Client: The site on the protein-export protein SecB from Hypericibacter combines exposed strand backbone, greasy side chains and charges of both signs. How does a 72-residue minibinder satisfy all three?

The target sequence: MADAPFQPVSDPFAANQPPAGAPITVMGQFLKDLSFESPNMPALMEQAGRVPQGLIKVDVKARKLPQAEQQYEVMLSLRAEARHQDQVAYIAELQYGGLFQVGQIGTRMIEPLLLIEAPRLLFPFAREIIANIIQQAGFRAMLIHPIDFAMHYREQKSQGAAPAVV

The starting binder: DEYLSISAAFFARRNGGDGIVPEIPDDAFAFLDENADRLSAEDKREILRFARFVFRERGDEARVRRAEELLR

Folding the sequences together gives this model.
């Protein structure tokens, strides 16, 4: 492959191939839904500089796109509810999505790519959206620490068959 | 065409700066007690299942048993 003096007519490395070593490619990202409420403002204004106690729920859902080969939608849904003692400071909800192309990889590896790698790639953007709206609403910005999606995936797989929750 | 999913519920506490650590299983039982009025049954189960998984990985059998009792 010593094609050092490349001619304009040929490109021995070209073609419509994804970069080597990239089993998943981000094709696009989008904000699907964002909501925010702060029902006890302005009464809580004096406390806005304090960090409230928070509950954060994250859901990751992935689906295959029916009209495209090896393309998937991964949706990261995030809900953050924060309280000062007994009063709700704010509730923020976000659905942040990405379109992913999966390269040539074993079928059993598709699920970890979509439920671990894809959400890891989306999360920094989602956390910034949440932090910004919280700050713009008059509260101290909340930057959520990176989530260990691999740990949560392993926990889910450790449950074996679908849990009989009922 | 099928959805693949994971769900997680966390509690958050202040890290030494402005960051919030979403997964603190050592305090899971206290968090559940302090927030019982705002947690759905499903949120409580998700927190407990994840805490149990972490306690099992650490070999903390007492906390595993406590989580299992609360999951019944």
């Amino acid at each position: 492959m010593a094609d050092a003096p490349f001619q304009p007519v040929s490109d021995p490395f070209a073609a419509n191939q994804p970069p080597a070593g990239a089993p998943i490619t981000v094709m696009g990202q989008f904000l699907k839904d964002l909501s925010f409420e702060s029902p006890n403002m302005p009464a809580l204004m004096e406390q806005a500089g304090r960090v409230p106690q928070g509950l954060i729920k994250v859901d990751v859902k992935a689906r295959k796109l029916p009209q495209a080969e090896q393309q998937y939608e991964v949706m990261l849904s995030l809900r953050a509810e924060a309280r000062h003692q007994d009063q709700v400071a704010y509730i923020a909800e976000l659905q942040y999505g990405g379109l992913f192309q999966v390269g040539q990889i074993g079928t059993r590896m598709i699920e970890p790519l979509l439920l671990i790698e894809a959400p890891r790639l989306l999360f920094p953007f989602a956390r910034e959206i949440i932090a910004n709206i919280i700050q713009q609403a008059g509260f101290r910005a909340m930057l959520i620490h990176p989530i260990d999606f691999a740990m949560h995936y392993r926990e889910q797989k450790s449950q074996g068959a679908a849990p009989a929750v009922v | 065409d099928e959805y693949l999913s994971i769900s997680a519920a966390f509690f958050a506490r202040r890290n030494g700066g402005d960051g919030i650590v979403p997964e603190i299983p050592d305090d899971a039982f206290a968090f559940l007690d302090e927030n019982a009025d705002r947690l759905s049954a499903e949120d409580k189960r998700e927190i407990l299942r994840f805490a149990r998984f972490v306690f099992r990985e650490r070999g903390d059998e007492a906390r595993v048993r406590r989580a299992e009792e609360l999951l019944r």

Consultant: In the starting model, a binder strand pairs with the target's strand from Gly54 to Ala62. A binder loop follows target residues Met142 to His145, and the binder's second helix meets the target helix around His152. All structures and binding effects here are predictions from computer-built interfaces, not measurements. Each candidate is compared with the baseline, the best design so far.

Client: What happens with D1K/R49K?

Consultant: It ranks about level, so the baseline stays. Lys1, at the binder's tip, only grazes target Ala62 and Arg63. In the second helix, Lys49 keeps the charge of Arg49 and its contact with target Gln159. Binder Ala12 loses a backbone hydrogen bond at no evident net cost.

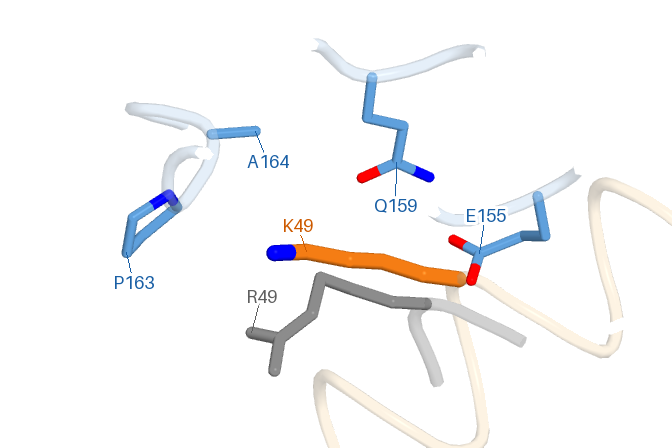
R49K near target Glu155 and Gln159, with the old side chain gray, the new one orange and target residues blue. Here and below, any dashes link polar atoms that lie close in one sampled model; only those that persist from model to model count as bonds in the text.

Client: And Y3K/I20D?

Consultant: That pair is predicted to diminish binding sharply, and no reliable pose emerges. In the baseline's loops, Tyr3 rests against target Arg63, while Ile20 touches target Met142 and forms backbone bonds with Leu143 and His145. Lysine beside arginine could be repelled, and aspartate suits a greasy neighbour poorly, but either replacement could be responsible.

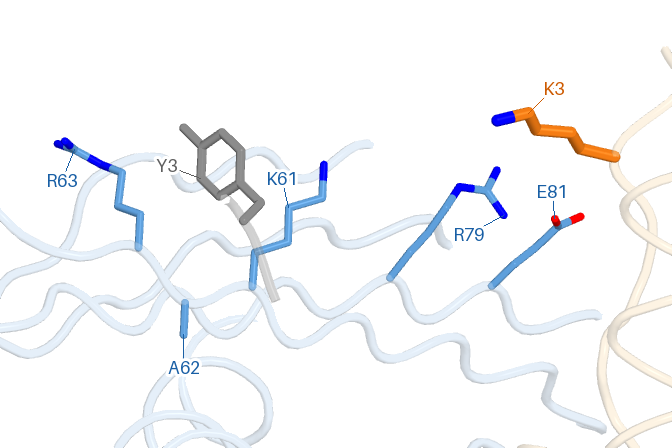
Y3K laid onto the baseline pose, near target Lys61 and Arg63.

Client: How does S5I/R38H fare?

Consultant: It ranks far lower, also without a dependable pose. The binder's strand residue Ser5 had touched target Lys61, and its loop residue Arg38 had leaned on target Arg83 despite their like charges. Those contacts don't explain the drop or show which replacement causes it.

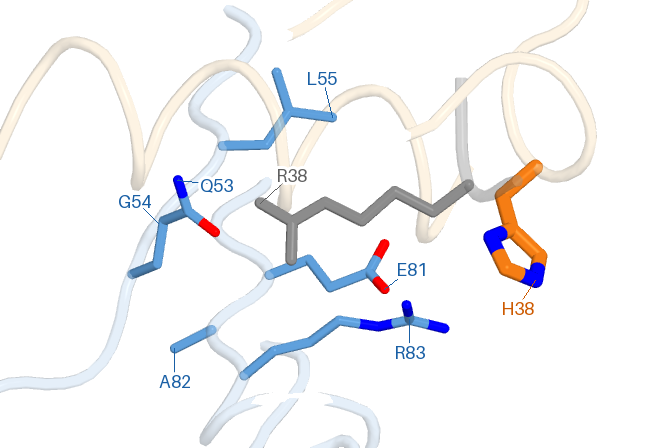
R38H laid onto the baseline pose, near target Leu55, Glu81 and Arg83.

Client: What about E23P?

Consultant: This candidate is expected to be a much weaker binder, with no trustworthy placement. Glu23, in the binder's loop, hydrogen-bonds to target His152. Proline cannot offer that side-chain bond and restricts the backbone, and either effect may unsettle the loop.

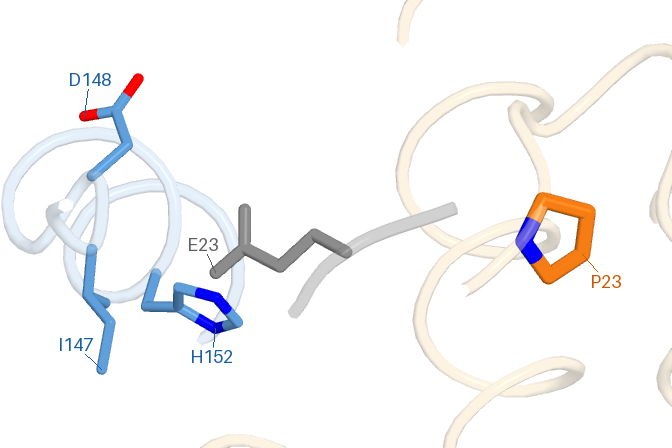
E23P laid onto the baseline pose, near target Ile147, Asp148 and His152.

Client: What does I6L/R14P do?

Consultant: It is predicted to boost binding greatly and becomes the baseline. On the binder's strand, Leu6 keeps the backbone bond to target Val60 and the contact with Gln156, while its side chain trades Val60 and Tyr153 for Leu115 and His152. In the loop, Pro14 still touches target Val51 but removes a positive charge near target Arg140, although binder Asp18 loses its salt bridge to that arginine. Better fit and less repulsion are both plausible, and the credit can't be divided.

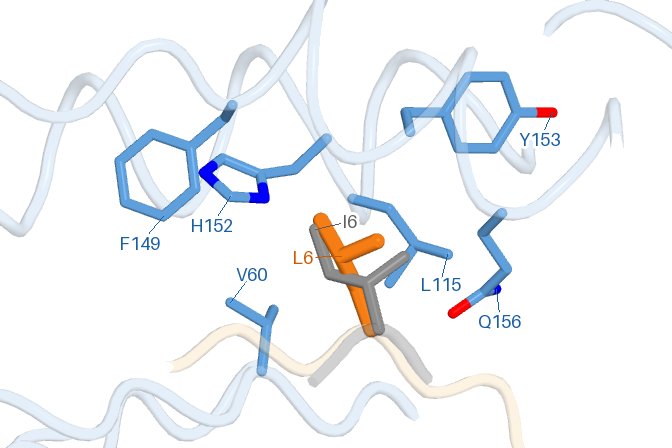
I6L among target Val60, Leu115, His152, Tyr153 and Gln156.

Client: On that baseline, how is F50Y?

Consultant: It ranks far lower. Phe50, in the binder's second helix, lies against target Met151, His152 and Glu155. Tyrosine loses the Glu155 contact, and binder residues 19 to 21 lose some of their hold on the target's loop. The added hydroxyl may be awkward in a spot that suits a plain ring.

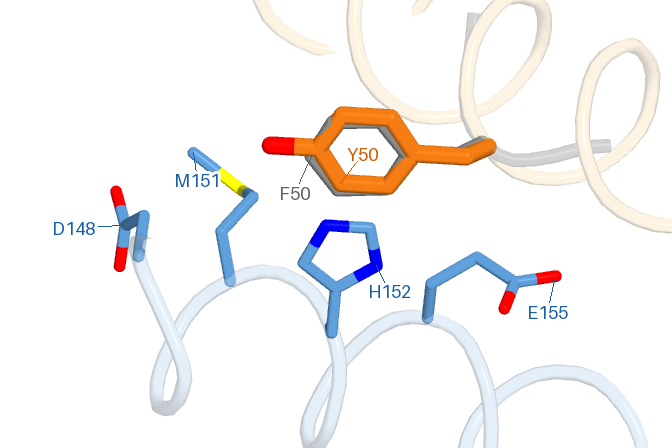
F50Y beside target Asp148, Met151, His152 and Glu155.

Client: And A8I?

Consultant: Predicted binding is essentially unchanged, so it isn't kept. On the binder's strand, Ile8 retains alanine's backbone bond to target Val58 and contact with His152, and also reaches Phe149. Loop contacts reshuffle meanwhile. There seems to be room for a larger nonpolar group, but no net reward.

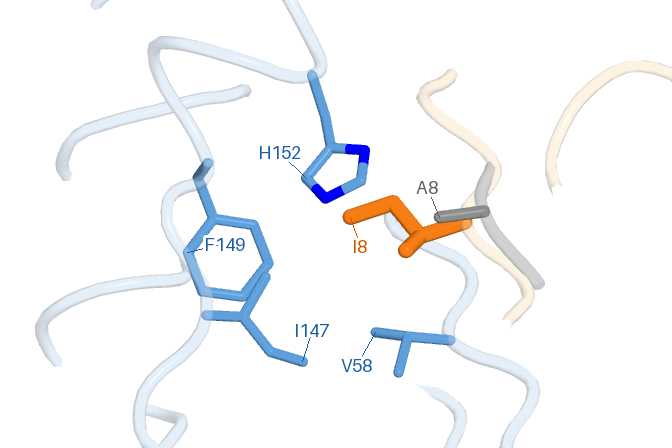
A8I near target Val58, Ile147, Phe149 and His152.

Client: What comes of G19A?

Consultant: It is predicted to bind worse. This binder loop position keeps its backbone bond to target Leu143, and the new methyl touches target Val51 and Met142. Extra contact doesn't explain a loss; perhaps the loop needs a backbone shape that glycine adopts more easily.

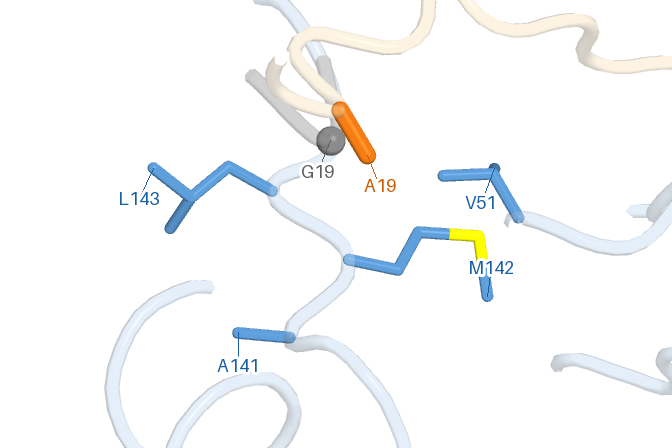
G19A near target Val51, Met142 and Leu143.

Client: How about E2S?

Consultant: A much weaker binder is expected. Glu2, near the start of the binder, only brushes target Ala62, Arg63 and Lys64, and serine brushes just Ala62. Some distant loop contacts also go. The glutamate's charge may complement that basic stretch, though such light contact hardly accounts for so large an effect.

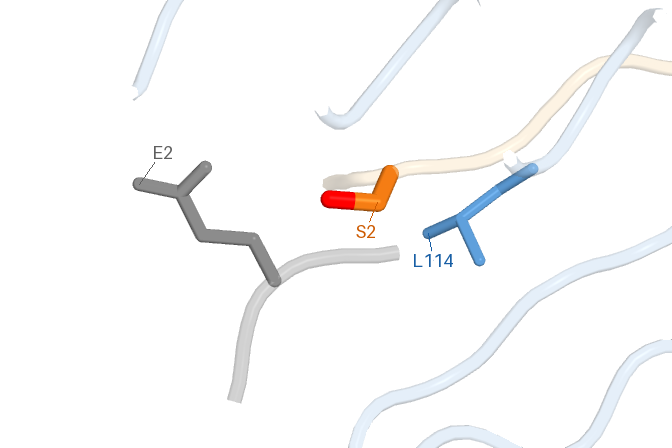
E2S near target Leu114, with the old binder laid onto the new pose.

Client: And E2Y at the same position?

Consultant: That also ranks far lower. Tyr2 lies against target Ala62, Glu111, Leu114 and Leu115 and takes over the backbone bond to Ala62 from binder Leu4, while binder Leu6 loses target Leu115. The ring seems to displace existing interactions. Both replacements remove the negative charge, which could be their shared problem.

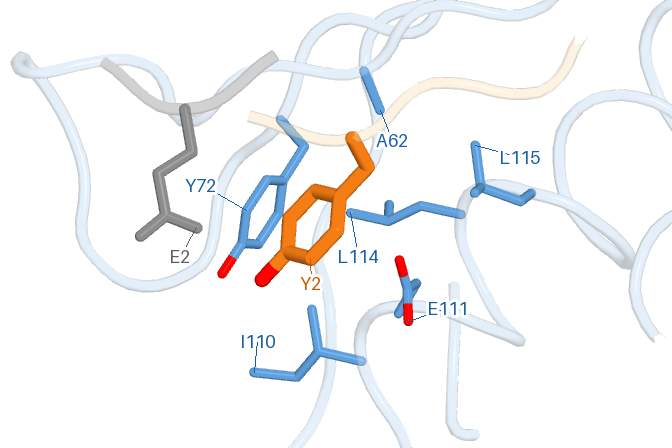
E2Y near target Ala62, Glu111, Leu114 and Leu115, with the old binder laid onto the new pose.

Client: What is the prediction for A8K?

Consultant: It is predicted to diminish binding. Lys8 keeps the binder strand's contacts with target Val58 and His152 and adds a salt bridge to Glu155. Since isoleucine is tolerated here, size alone seems an unlikely cause. Confining a charge in the interface may cost more than the bridge repays.

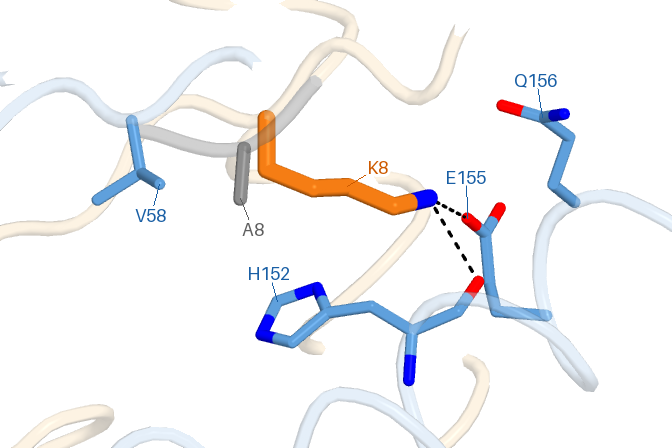
A8K near target Val58, His152, Glu155 and Gln156.

Client: And A12K?

Consultant: This one ranks lower. At the end of the binder's strand, Ala12 forms a backbone bond with target Gly54. Lysine gives that up to touch target Val51 and Pro52, and binder Pro14 loses Val51. Binder Asp18 regains its bridge to target Arg140, but the long side chain may crowd this corner.

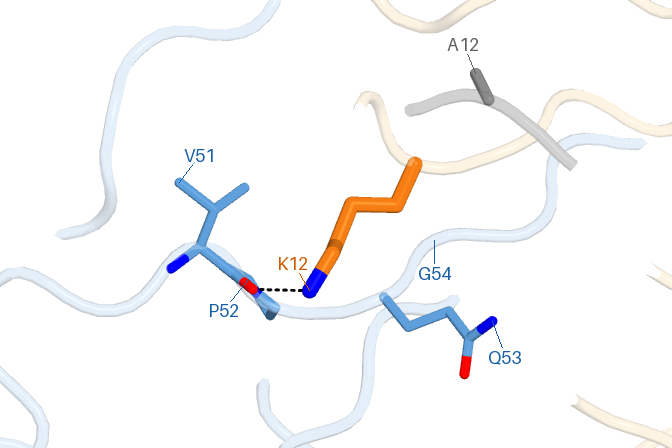
A12K beside target Val51 to Gly54, with the old binder laid onto the new pose.

Client: How does A41D/F50Y compare?

Consultant: It is expected to be a weaker binder than the baseline. Both positions are in the binder's second helix, and 41 makes no lasting target contact before or after. Tyr50 now keeps target Met151, His152 and Glu155, so losing Glu155 cannot be the general explanation for tyrosine. Binder Val21 lets go of target Ile144 in both tyrosine candidates, hinting at a disturbed loop.

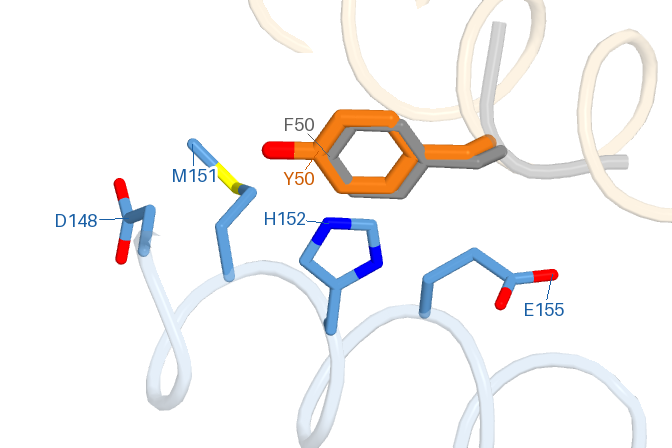
F50Y with target Asp148, Met151, His152 and Glu155.

Client: What about R38W?

Consultant: It is predicted to bind better and is carried forward. Arginine in this binder loop put a positive charge beside target Arg83. Tryptophan keeps that contact without the charge and spreads across target Gly54, Leu55 and Glu81. Relieved repulsion and a broad ring covering the strand surface probably both help.

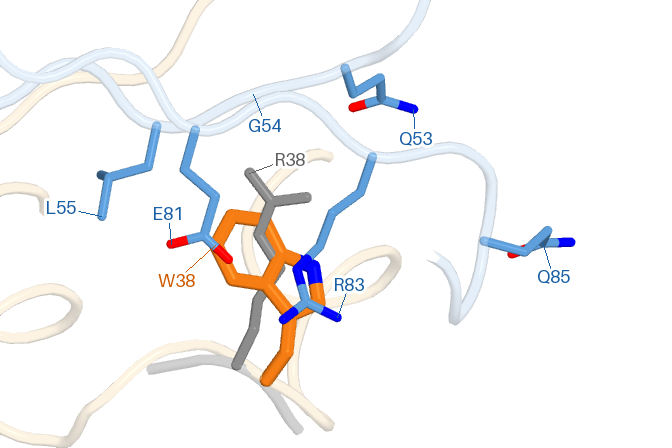
R38W near target Gly54, Leu55, Glu81 and Arg83.

Client: And F31W on that baseline?

Consultant: It ranks lower. Phe31, in the binder's first helix, sits against target Gln53 and Gly54. Tryptophan keeps both and adds a hydrogen bond to Gln53, so the contacts leave the decline unexplained. The larger ring may simply fit less comfortably.

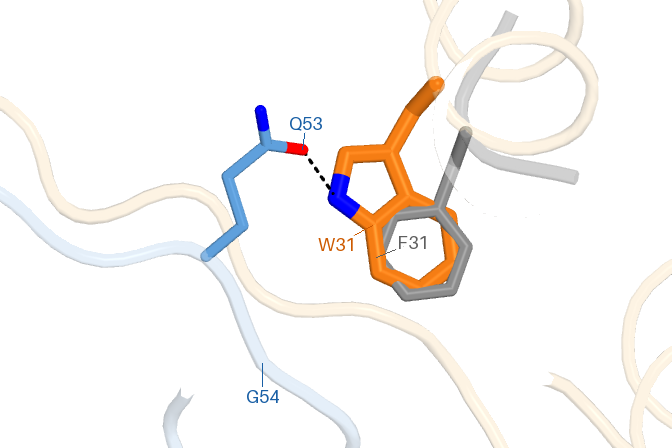
F31W beside target Gln53 and Gly54.

Client: What does F10L give?

Consultant: It is expected to be a stronger binder and becomes the baseline. On the binder's strand, Phe10 touched target Ile56, Ile144 and Ile147. Leucine touches only Ile147, keeping the backbone bond to Ile56. However, binder Val21 now reaches target Ile56, and binder Glu23 gains target Ile147 and a hydrogen bond to the Asp148 backbone. The smaller side chain may let the loop settle closer.

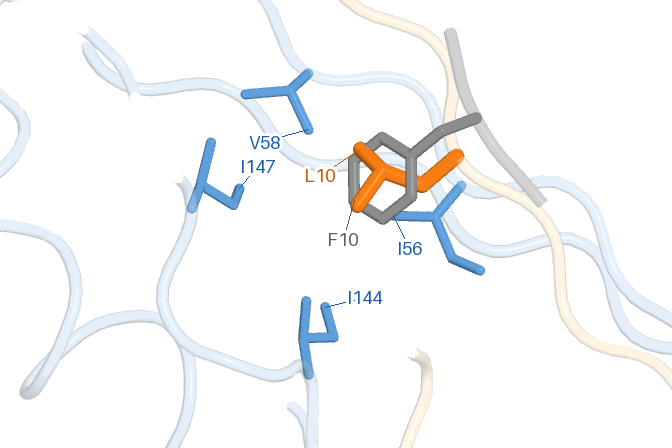
F10L among target Ile56, Val58, Ile144 and Ile147.

Client: And R13K?

Consultant: It is predicted to bind worse. Arg13, in the binder's loop, skims target Val51, Pro52 and Gln53, and lysine skims only the latter two. The newly gained contacts of binder Val21 with target Ile56 and binder Glu23 with target Ile147 disappear. With charge unchanged, arginine's shape may be supporting the loop indirectly.

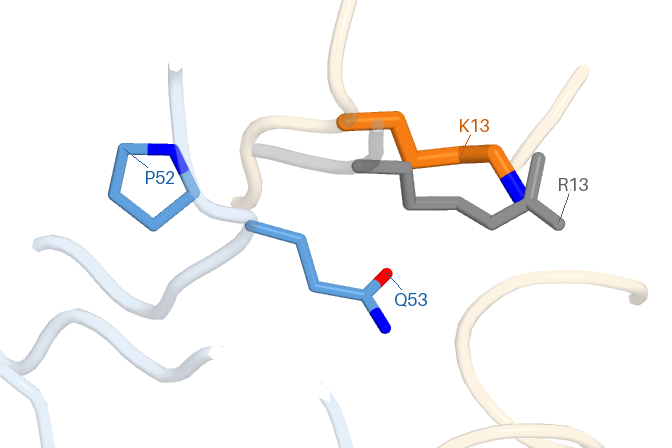
R13K near target Pro52 and Gln53.

Client: What happens with S5A/E23P?

Consultant: It ranks far lower and has no credible pose. In the baseline, binder Ser5 hydrogen-bonds through its backbone to target Gln156, while binder Glu23 engages target Ile147, Asp148 and His152. E23P alone caused a similar predicted collapse earlier, so proline is the likely cause, and the effect of S5A remains unknown.

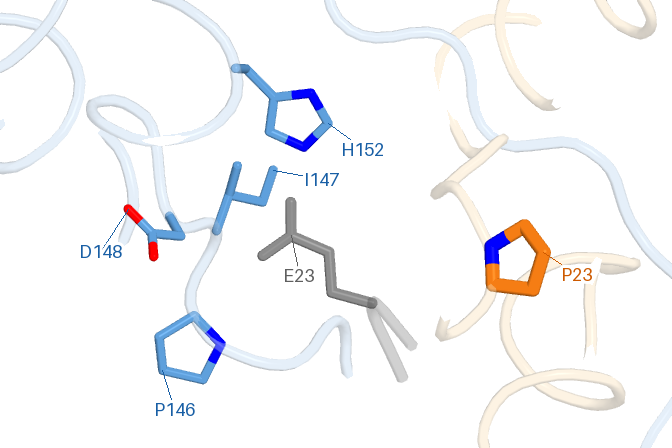
E23P laid onto the baseline pose, near target Pro146, Ile147, Asp148 and His152.

Client: Which design is best overall?

Consultant: The one carrying I6L/F10L/R14P/R38W. It ranks far higher than the start, and its interface is modelled with confidence.

Its sequence: DEYLSLSAALFARPNGGDGIVPEIPDDAFAFLDENADWLSAEDKREILRFARFVFRERGDEARVRRAEELLR

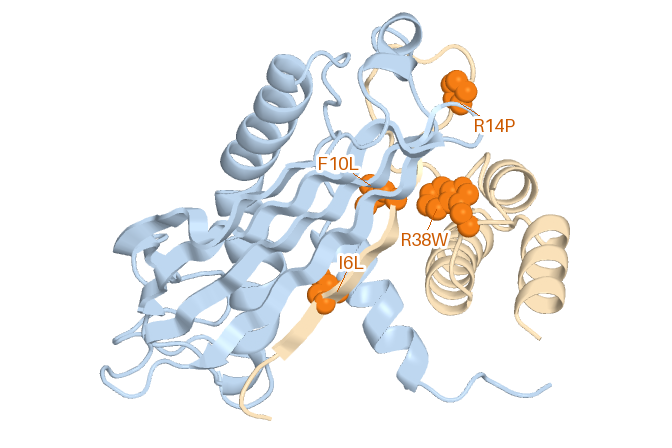
The final complex, with the target pale blue, the binder pale orange and side chains that differ from the start as orange spheres.

Client: So what does this target want from a binder?

Consultant: The predictions favor a strand whose positions 4, 6, 8, 10 and 12 pair with the target's backbone from Ala62 to Gly54. Its side chains should be nonpolar and modest in size: leucine at 4, 6 and 10, alanine or isoleucine at 8, and alanine at 12. The binder's loop should follow target Leu143 to His145, keeping Arg13, Gly19 and hydrophobic residues at 20 and 21, with Glu23 bonding to target Asp148 and His152.

Elsewhere on the binder, they favor glutamate at 2, phenylalanine at 31 and 50, and tryptophan at 38 over target Leu55 and Arg83. Pro14 belongs to the best design, though its benefit is never separated from that of Leu6. Binder Asp43 and Glu46 form salt bridges with target Lys57, as binder Glu57 does with target Arg154, but their importance is untested.

The predictions argue against proline at 23, tyrosine at 50, lysine at 8 or 12, and probably positive charge facing the target's arginines. An added contact, hydrogen bond or salt bridge is not enough by itself, and the favored replacements leave the strand pairing and the neighbouring loop in place.